The site on this ASCH domain-containing protein, from the Bacteroidota/Chlorobiota group, poses a mixed chemical problem. Its strands and loops put hydrophobic side chains among charged groups and exposed backbone, so a binder has to cover nonpolar surface without burying polar atoms that are left with no partner. The binder here is a 120-residue nanobody.

Target sequence: METLDFETNWNGGKLNMDCFTTFRLHNPKKYAVGNSLIISLKGTPIKEAIIMQIKKVKLSEVNEFMAHIDTGYNREEFAKIVKKMYKNIENIENQDFDFMLLKTTRKIPTLFEKD

Starting nanobody: QVQLQESGGGLVQPGGSLRLSCAASGLLSDKYLWSWYRQAPGKERELVATTNSQSDVKQYADSVKGRFTISRDNAKNTVSLQMNSLKPEDTAVYYCNLYDFVRTGTLEYWGQGTQVTVSS

Computed backbone of the complex, before any changes:
Amino acid sequence: METLDFETNWNGGKLNMDCFTTFRLHNPKKYAVGNSLIISLKGTPIKEAIIMQIKKVKLSEVNEFMAHIDTGYNREEFAKIVKKMYKNIENIENQDFDFMLLKTTRKIPTLFEKD
Amino acid sequence: QVQLQESGGGLVQPGGSLRLSCAASGLLSDKYLWSWYRQAPGKERELVATTNSQSDVKQYADSVKGRFTISRDNAKNTVSLQMNSLKPEDTAVYYCNLYDFVRTGTLEYWGQGTQVTVSS
């Protein structure tokens, strides 16, 4: 099972929700509808989730709806976050990204949830 | 099937130390999560510490931070809990837990438990 790593629990704790989104560089081998992933927060597995839907988009196509749902930030701040995450990639505005909807399939007890 | 066996429990005076160990027998994937739980009489089972197979990230309950250290030995398929500065409140049955993240899903395993008693 592949791992999807998060450094931050965005949007006031989106990873605590049954359904949540993520925005990643296009990777059709790792990201496909029906694939299960281990969700890790700061290196600790917290749950298993399944990919429900994928929309391939460019950073320039991100609207306020996507930015706020995914991170809790507006489109301008979202773009800054993505550019920092992928600062080694030239011409980031034209790169393909996977905007994904995931659904929790199994929760793993963690100290994050209790604290 | 994976089986877990704890060892190292016992009776110790307040301020003392114990080292718990847990060994896994059977096949594990390359991605798994070790946890230690404890259950005191009349209380719910609580998570004490975690570590995973792939990184040095460790997590601890606030009640044990600075006193307990979780460590793993991937070559021996073991996890340990070094417990220092023990208090009567640490008295419990300690359980080893493992989540194995196999290709087809997540599998969970429990040990039988080992008693730790901290008393004068």

The structures and binding outcomes below are computational predictions, and none has been measured. Numbering runs sequentially along each chain and follows no antibody scheme. Every substitution is in the binder, and each trial builds on the current lead, which at first is the starting nanobody.

## Trial 1: V102P/T106N

Predicted affinity for the target after V102P/T106N is sharply reduced, and no reliable binding pose emerges. Both positions are in CDR3. In the lead, V102 only grazes target M1, while T106 hydrogen bonds to target E48, rests against target R106 and bonds to it through the backbone. Proline restricts the loop and asparagine lacks threonine's methyl group, so either could be responsible.

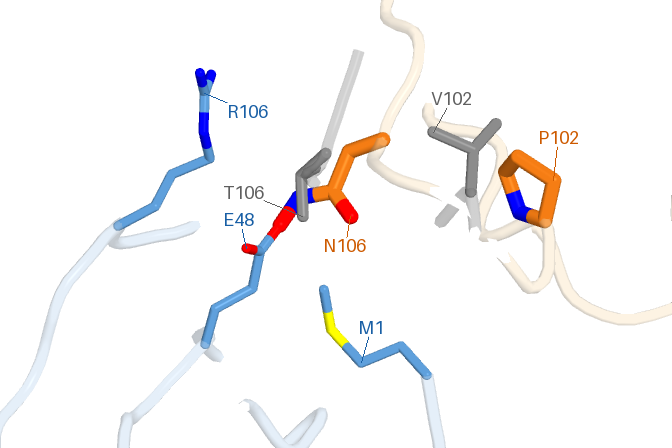
V102P/T106N near target M1, E48 and R106, with old side chains in gray, new ones in orange and target residues in blue. Here and below, any dashes link polar atoms that lie close in one sampled model; the text counts only contacts that most of the models share.

## Trial 2: Y99L/T106P

The Y99L/T106P pair is predicted to compromise affinity severely, leaving no dependable model of the complex. In the lead, CDR3 residue Y99 lies against target I108 and P109, a contact leucine might struggle to reproduce without a flat ring. Proline at binder position 106 removes both the hydroxyl and the backbone NH, plausibly disrupting hydrogen bonding there.

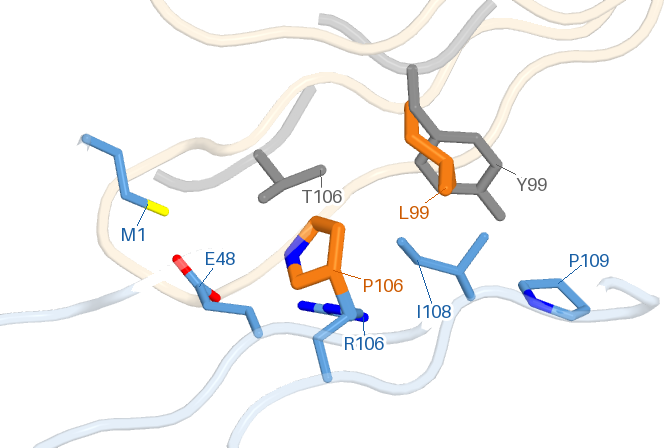
Y99L/T106P with target E48, R106, I108 and P109.

## Trial 3: L33Y/T106I

Compared with the current lead, L33Y/T106I is predicted to reduce affinity greatly, and the pose becomes uncertain. L33 in CDR1 brushes target P45 and I108, where tyrosine may be too bulky. Isoleucine keeps threonine's branched shape but cannot hydrogen bond to target E48. The two effects cannot be separated here.

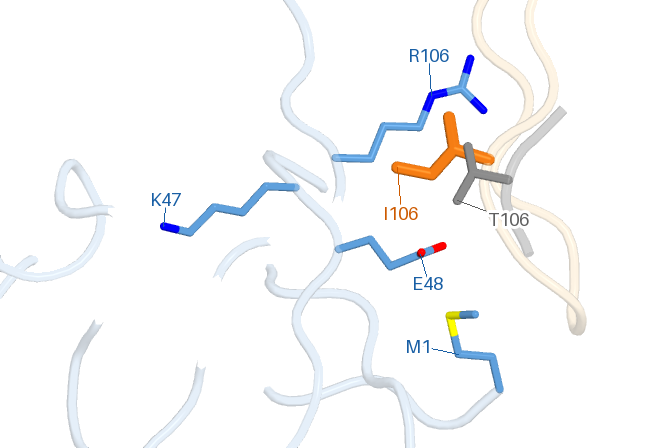
T106I beside target K47, E48 and R106.

## Trial 4: T50I/G105A

Modelled affinity after T50I/G105A is reduced. In CDR2, T50 hardly reaches target T44, whereas I50 packs against target T110 and L111. In CDR3, A105 keeps glycine's faint contact with target M1 but not with E48. New contacts appear nearby, yet binder K31 leaves target I38 and binder E108 loses its salt bridge to target R106. Those losses may outweigh the added packing.

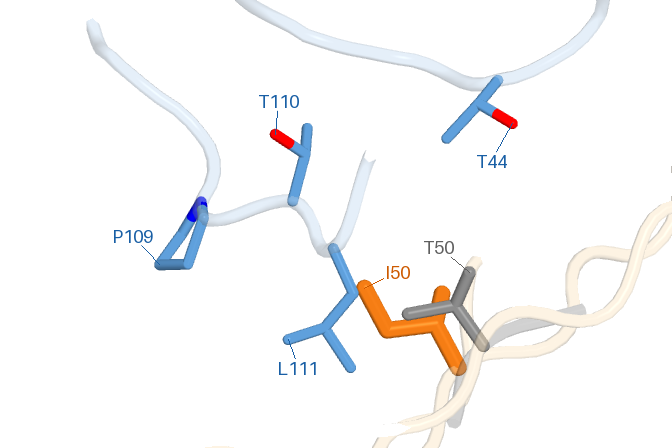
T50I with target T44, P109, T110 and L111.

## Trial 5: V57N/G105R

The V57N/G105R pair lowers predicted affinity. N57 in CDR2 keeps valine's contact with target G43 and adds a hydrogen bond to the backbone of target K42. R105, like the glycine before it, only skims target M1 and E48, forming no salt bridge. Binder Q59 also gains a hydrogen bond to the target L111 backbone, so the contacts do not explain the decline.

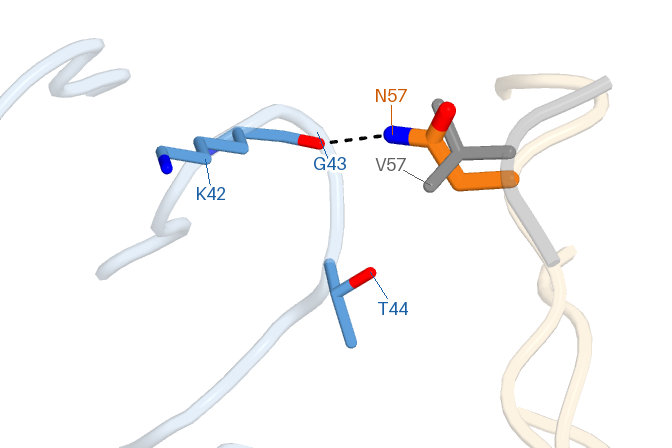
V57N beside target K42, G43 and T44.

## Trial 6: G105D/T106I

Relative to the current lead, G105D/T106I is expected to weaken binding greatly, with no trustworthy pose. Binder G105 sits near target E48, so aspartate could bring like charges together just as isoleucine removes the neighboring hydrogen bond to that glutamate. Losing glycine's flexibility may also matter.

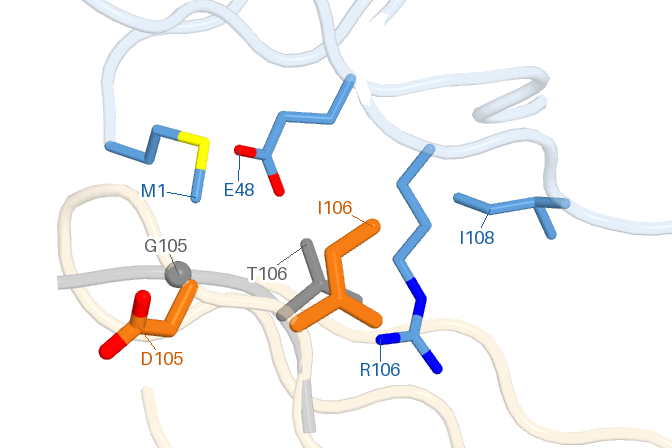
G105D/T106I laid onto the earlier design's pose, near target M1, E48, R106 and I108.

## Trial 7: K31Y/T106M

Computed affinity after K31Y/T106M falls steeply, and the binder's placement is unresolved. In the lead, CDR1 residue K31 hydrogen bonds to the backbone of target M1 and leans on target I38. Tyrosine swaps that flexible chain for a rigid ring, while methionine gives up the branching and hydroxyl of binder T106. Either change could disturb the fit.

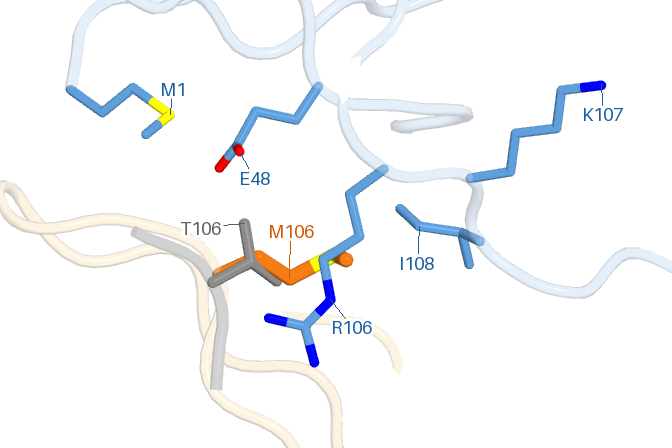
T106M with target E48, R106, K107 and I108.

## Trial 8: N52D/V102T

The N52D/V102T pair is predicted to be very damaging to affinity and yields no convincing pose. N52 in CDR2 hydrogen bonds to the backbone of target G43. If it donates to the carbonyl, aspartate cannot take over and would put a negative charge beside that oxygen. V102T looks milder, since binder V102 scarcely meets target M1, but it is not tested alone.

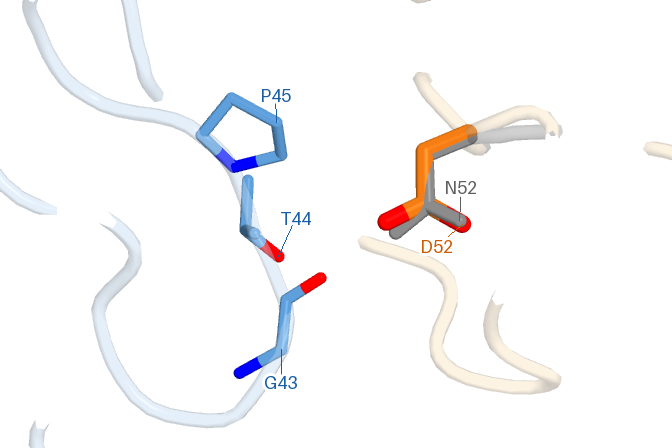
N52D laid onto the earlier design's pose, beside target G43, T44 and P45.

## Trial 9: F101L/E108M

Against the current lead, F101L/E108M is predicted to cut affinity drastically, and no pose can be trusted. Both CDR3 residues have clear jobs in the lead: F101 spans target I38, P45 and I108, and E108 forms a salt bridge with target R106. Leucine offers less surface and methionine has no charge, so packing and electrostatics probably both suffer.

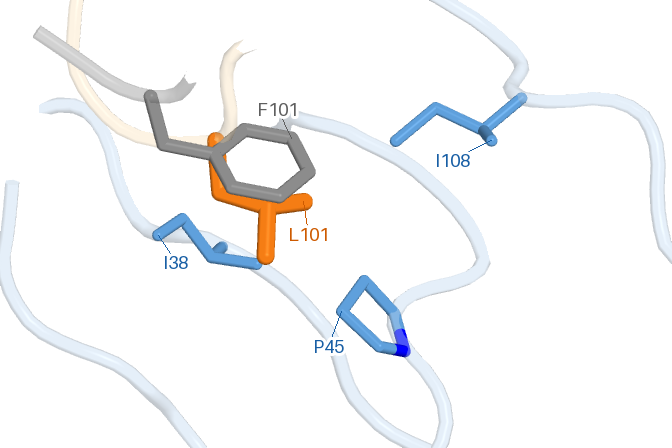
F101L laid onto the earlier design's pose, among target I38, P45 and I108.

## Trial 10: N52L/T106I

Predicted affinity after N52L/T106I is improved, and this variant becomes the current lead. Binder L52 trades the hydrogen bond to target G43 for packing against target P45. Binder I106 gives up the hydrogen bond to target E48 but keeps the backbone bond to target R106, and it nestles among target I38, E48, R106 and I108. Binder Q59 gains a bond to the target L111 backbone, while binder K31 slips off target I38.

Better hydrophobic coverage is a reasonable explanation. However, T106I also appears in the large predicted losses of trials 3 and 6, so its value may depend on the accompanying substitution, and neither change here can take the credit alone.

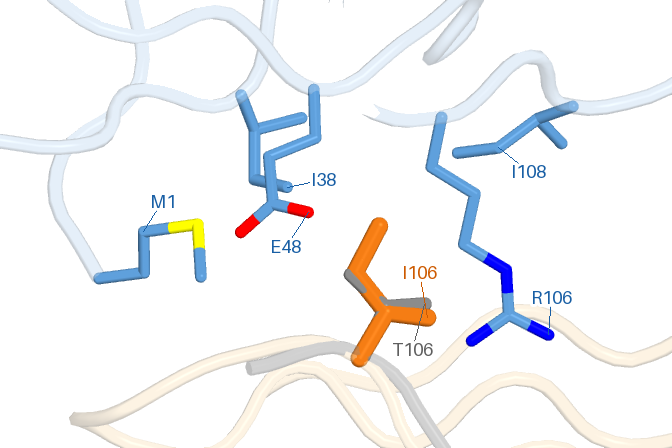
T106I among target I38, E48, R106 and I108.

## Trial 11: V102G/T104W

The V102G/T104W pair severely compromises modelled affinity. Both original CDR3 residues only brush target M1. G102 stays marginal, and W104 finds no steady partner. Binder R103 gains a backbone hydrogen bond with target M1, but binder K31 loses its bond to M1, and binder L52 and V57 lose their packing on target P45 and G43. A change in CDR3 seems to loosen the other loops.

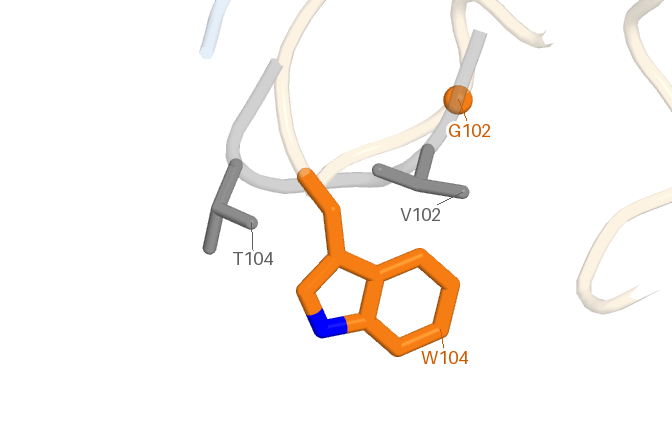
V102G/T104W with the old binder laid onto the new pose and no target residue close enough to draw.

## Trial 12: V102Y/G105Y

Compared with the current lead, V102Y/G105Y is predicted to reduce affinity. The original residues barely reach the target, and the rings do no better: Y102 has no lasting contact and Y105 only grazes target M1. Binder R103 again replaces K31 in bonding to M1, and binder I106 comes away from target I38 and I108, which may account for the decline.

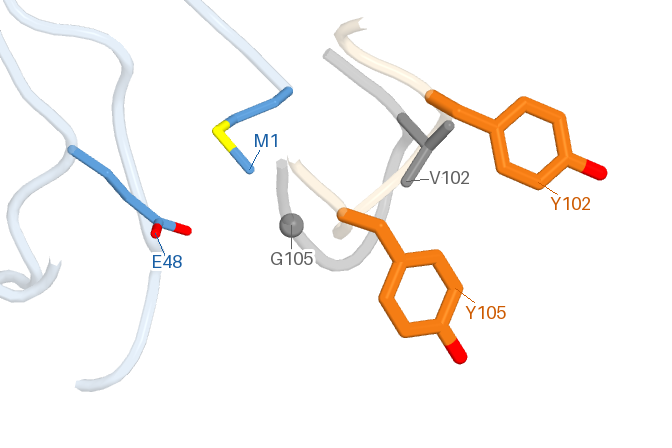
V102Y/G105Y near target M1 and E48.

## Trial 13: F101Y/I106M

Expected affinity after F101Y/I106M is far lower, with no reliable pose. In the lead, binder F101 and I106 both cover target I38 and I108. Tyrosine could push a hydroxyl into that nonpolar patch, and flexible methionine may fill it less snugly than isoleucine. Even these conservative changes are poorly tolerated together.

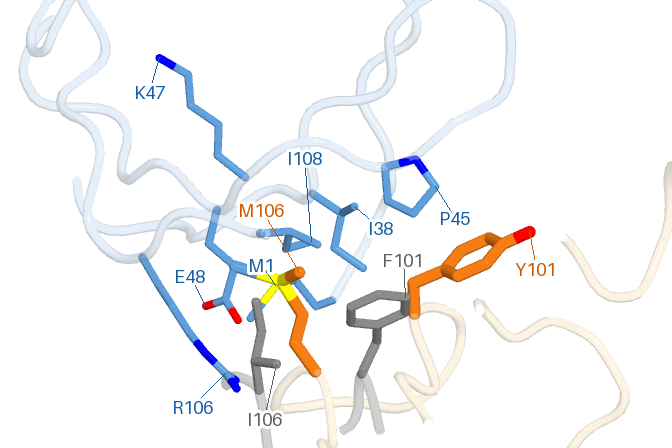
F101Y/I106M with target I38, P45, E48, R106 and I108.

## Trial 14: L52W/S55N

The L52W/S55N pair boosts predicted affinity, and both substitutions join the lead. Binder W52 keeps leucine's contact with target P45 and extends to target I38. Nearby in CDR2, S55 has no steady contact, but N55 hydrogen bonds to the target G43 backbone, as N52 originally did. Target I38 also regains binder K31 and loses binder I106. The loop now supplies both a broad ring and a polar partner, which plausibly explains the gain.

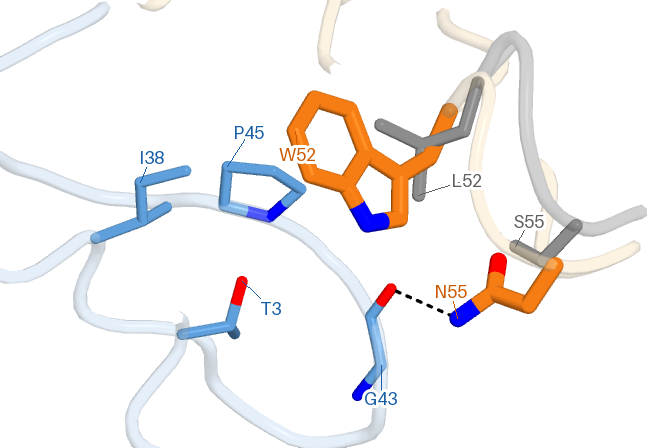
L52W/S55N with target T3, I38, G43 and P45.

## Trial 15: L33F/W52V

Relative to the current lead, L33F/W52V is predicted to weaken binding greatly, leaving the pose in doubt. Valine is probably too short to cover target I38 and P45 as binder W52 does. Phenylalanine may also crowd the spot where binder L33 lightly meets target P45 and I108, as suspected for tyrosine in trial 3.

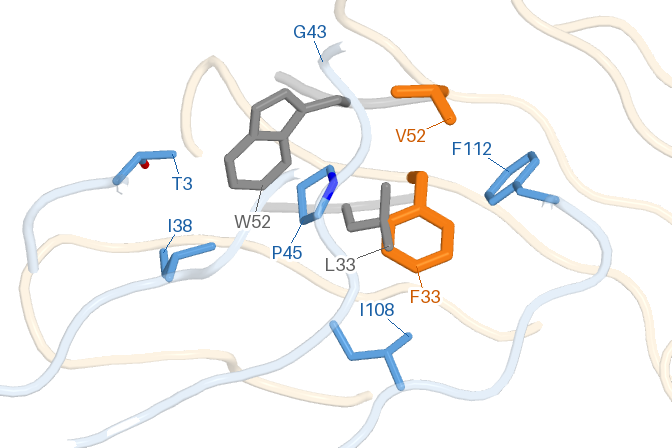
L33F/W52V with target I38, P45, I108 and F112.

## Trial 16: K31S/T50N

Computed affinity after K31S/T50N is improved, making this the current lead. Binder S31 abandons lysine's contacts with target M1 and I38, and binder N50 only brushes target T44 and P109, much as threonine brushed T44. The notable change is at binder W52, which leaves target I38 and settles against target T3, S40 and G43 while keeping P45. Shortening residue 31 may give the ring room, although no variant isolates that effect.

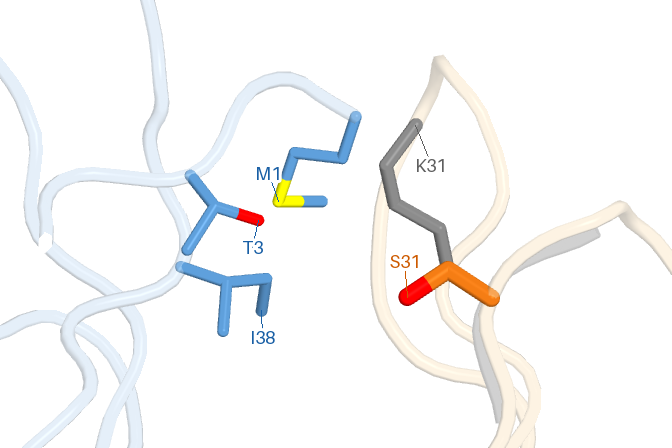
K31S near target M1, T3 and I38.

## Trial 17: L33K/V102P

The L33K/V102P pair is predicted to compromise affinity. Where leucine made only light contact, binder K33 packs against target P45 and I108 and hydrogen bonds to target T110 and the backbones of P45 and P109. Binder N50 and Q59 gain hydrogen bonds too, although framework residue L47 leaves target P109. Binder P102, like valine, just grazes target M1. Burying lysine's charge or stiffening CDR3 may cost more than the new bonds return.

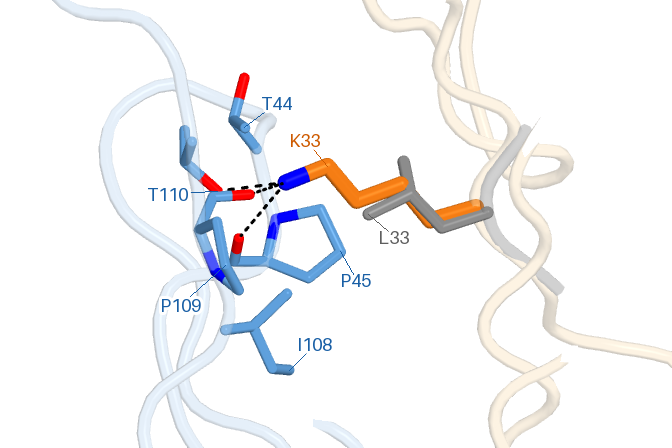
L33K with target P45, I108, P109 and T110.

## Trial 18: L33P/E108D

Compared with the current lead, L33P/E108D is expected to reduce affinity sharply, and no credible pose results. Binder L33 has little contact with target P45 and I108, but proline there could distort the end of CDR1. Aspartate keeps the charge of binder E108 on a shorter side chain, which may not reach target R106.

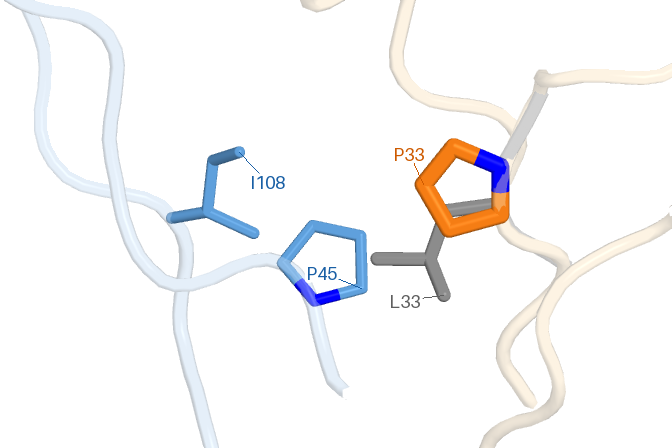
L33P laid onto the earlier design's pose, near target P45 and I108.

## Trial 19: N55H/Y99G

Predicted affinity after N55H/Y99G drops a long way, again without a dependable pose. Histidine may not reproduce the geometry of the hydrogen bond from binder N55 to target G43. Glycine removes the whole side chain that binder Y99 lays against target I108 and P109, probably leaving a gap.

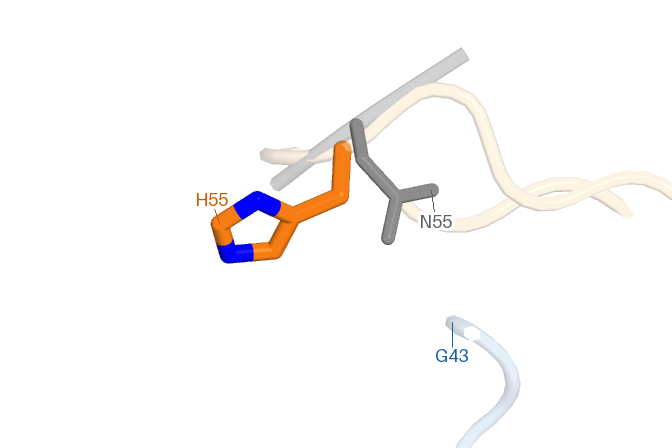
N55H laid onto the earlier design's pose, beside target G43.

## The final design and what this target wants

The best design overall comes from trial 16 and carries K31S/T50N/N52W/S55N/T106I. Its predicted affinity is far better than that of the starting nanobody, and its interface is modelled with confidence.

Final nanobody: QVQLQESGGGLVQPGGSLRLSCAASGLLSDSYLWSWYRQAPGKERELVANTWSQNDVKQYADSVKGRFTISRDNAKNTVSLQMNSLKPEDTAVYYCNLYDFVRTGILEYWGQGTQVTVSS

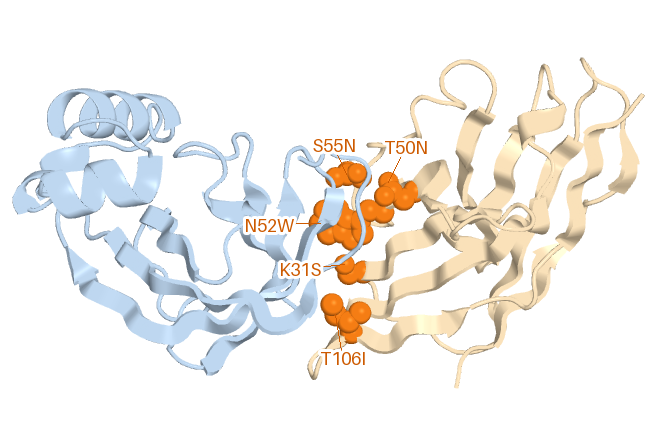
The whole final complex, with the target in pale blue, the binder in pale orange and side chains that differ from the start as orange spheres.

The predictions favor close hydrophobic coverage from CDR3. Binder Y99 lies on target I108 and P109, F101 spans target I38, P45 and I108, and branched I106 adds packing while keeping its backbone bond to target R106. Binder E108 supplies the charge and reach for a salt bridge to that arginine.

In CDR2, the predictions favor a large aromatic at 52, covering target T3, S40, G43 and P45, with asparagine at 55 to bond to the G43 backbone and V57 packed alongside. Binder L47 and Q59 hold the target loop around L111, the first by packing and the second with a hydrogen bond as well. A small residue at 31 and asparagine at 50 suit this arrangement, with little direct contact.

Because every trial changes two residues, the warnings are tentative. The predictions argue against altering binder Y99, F101 or E108, shrinking W52, or putting a ring, a charge or proline at 33. They also favor leaving binder V102, T104 and G105 alone, even though these hardly touch the target. Extra hydrogen bonds are no guarantee of better predicted affinity here, while every predicted gain comes with new packing at binder position 52.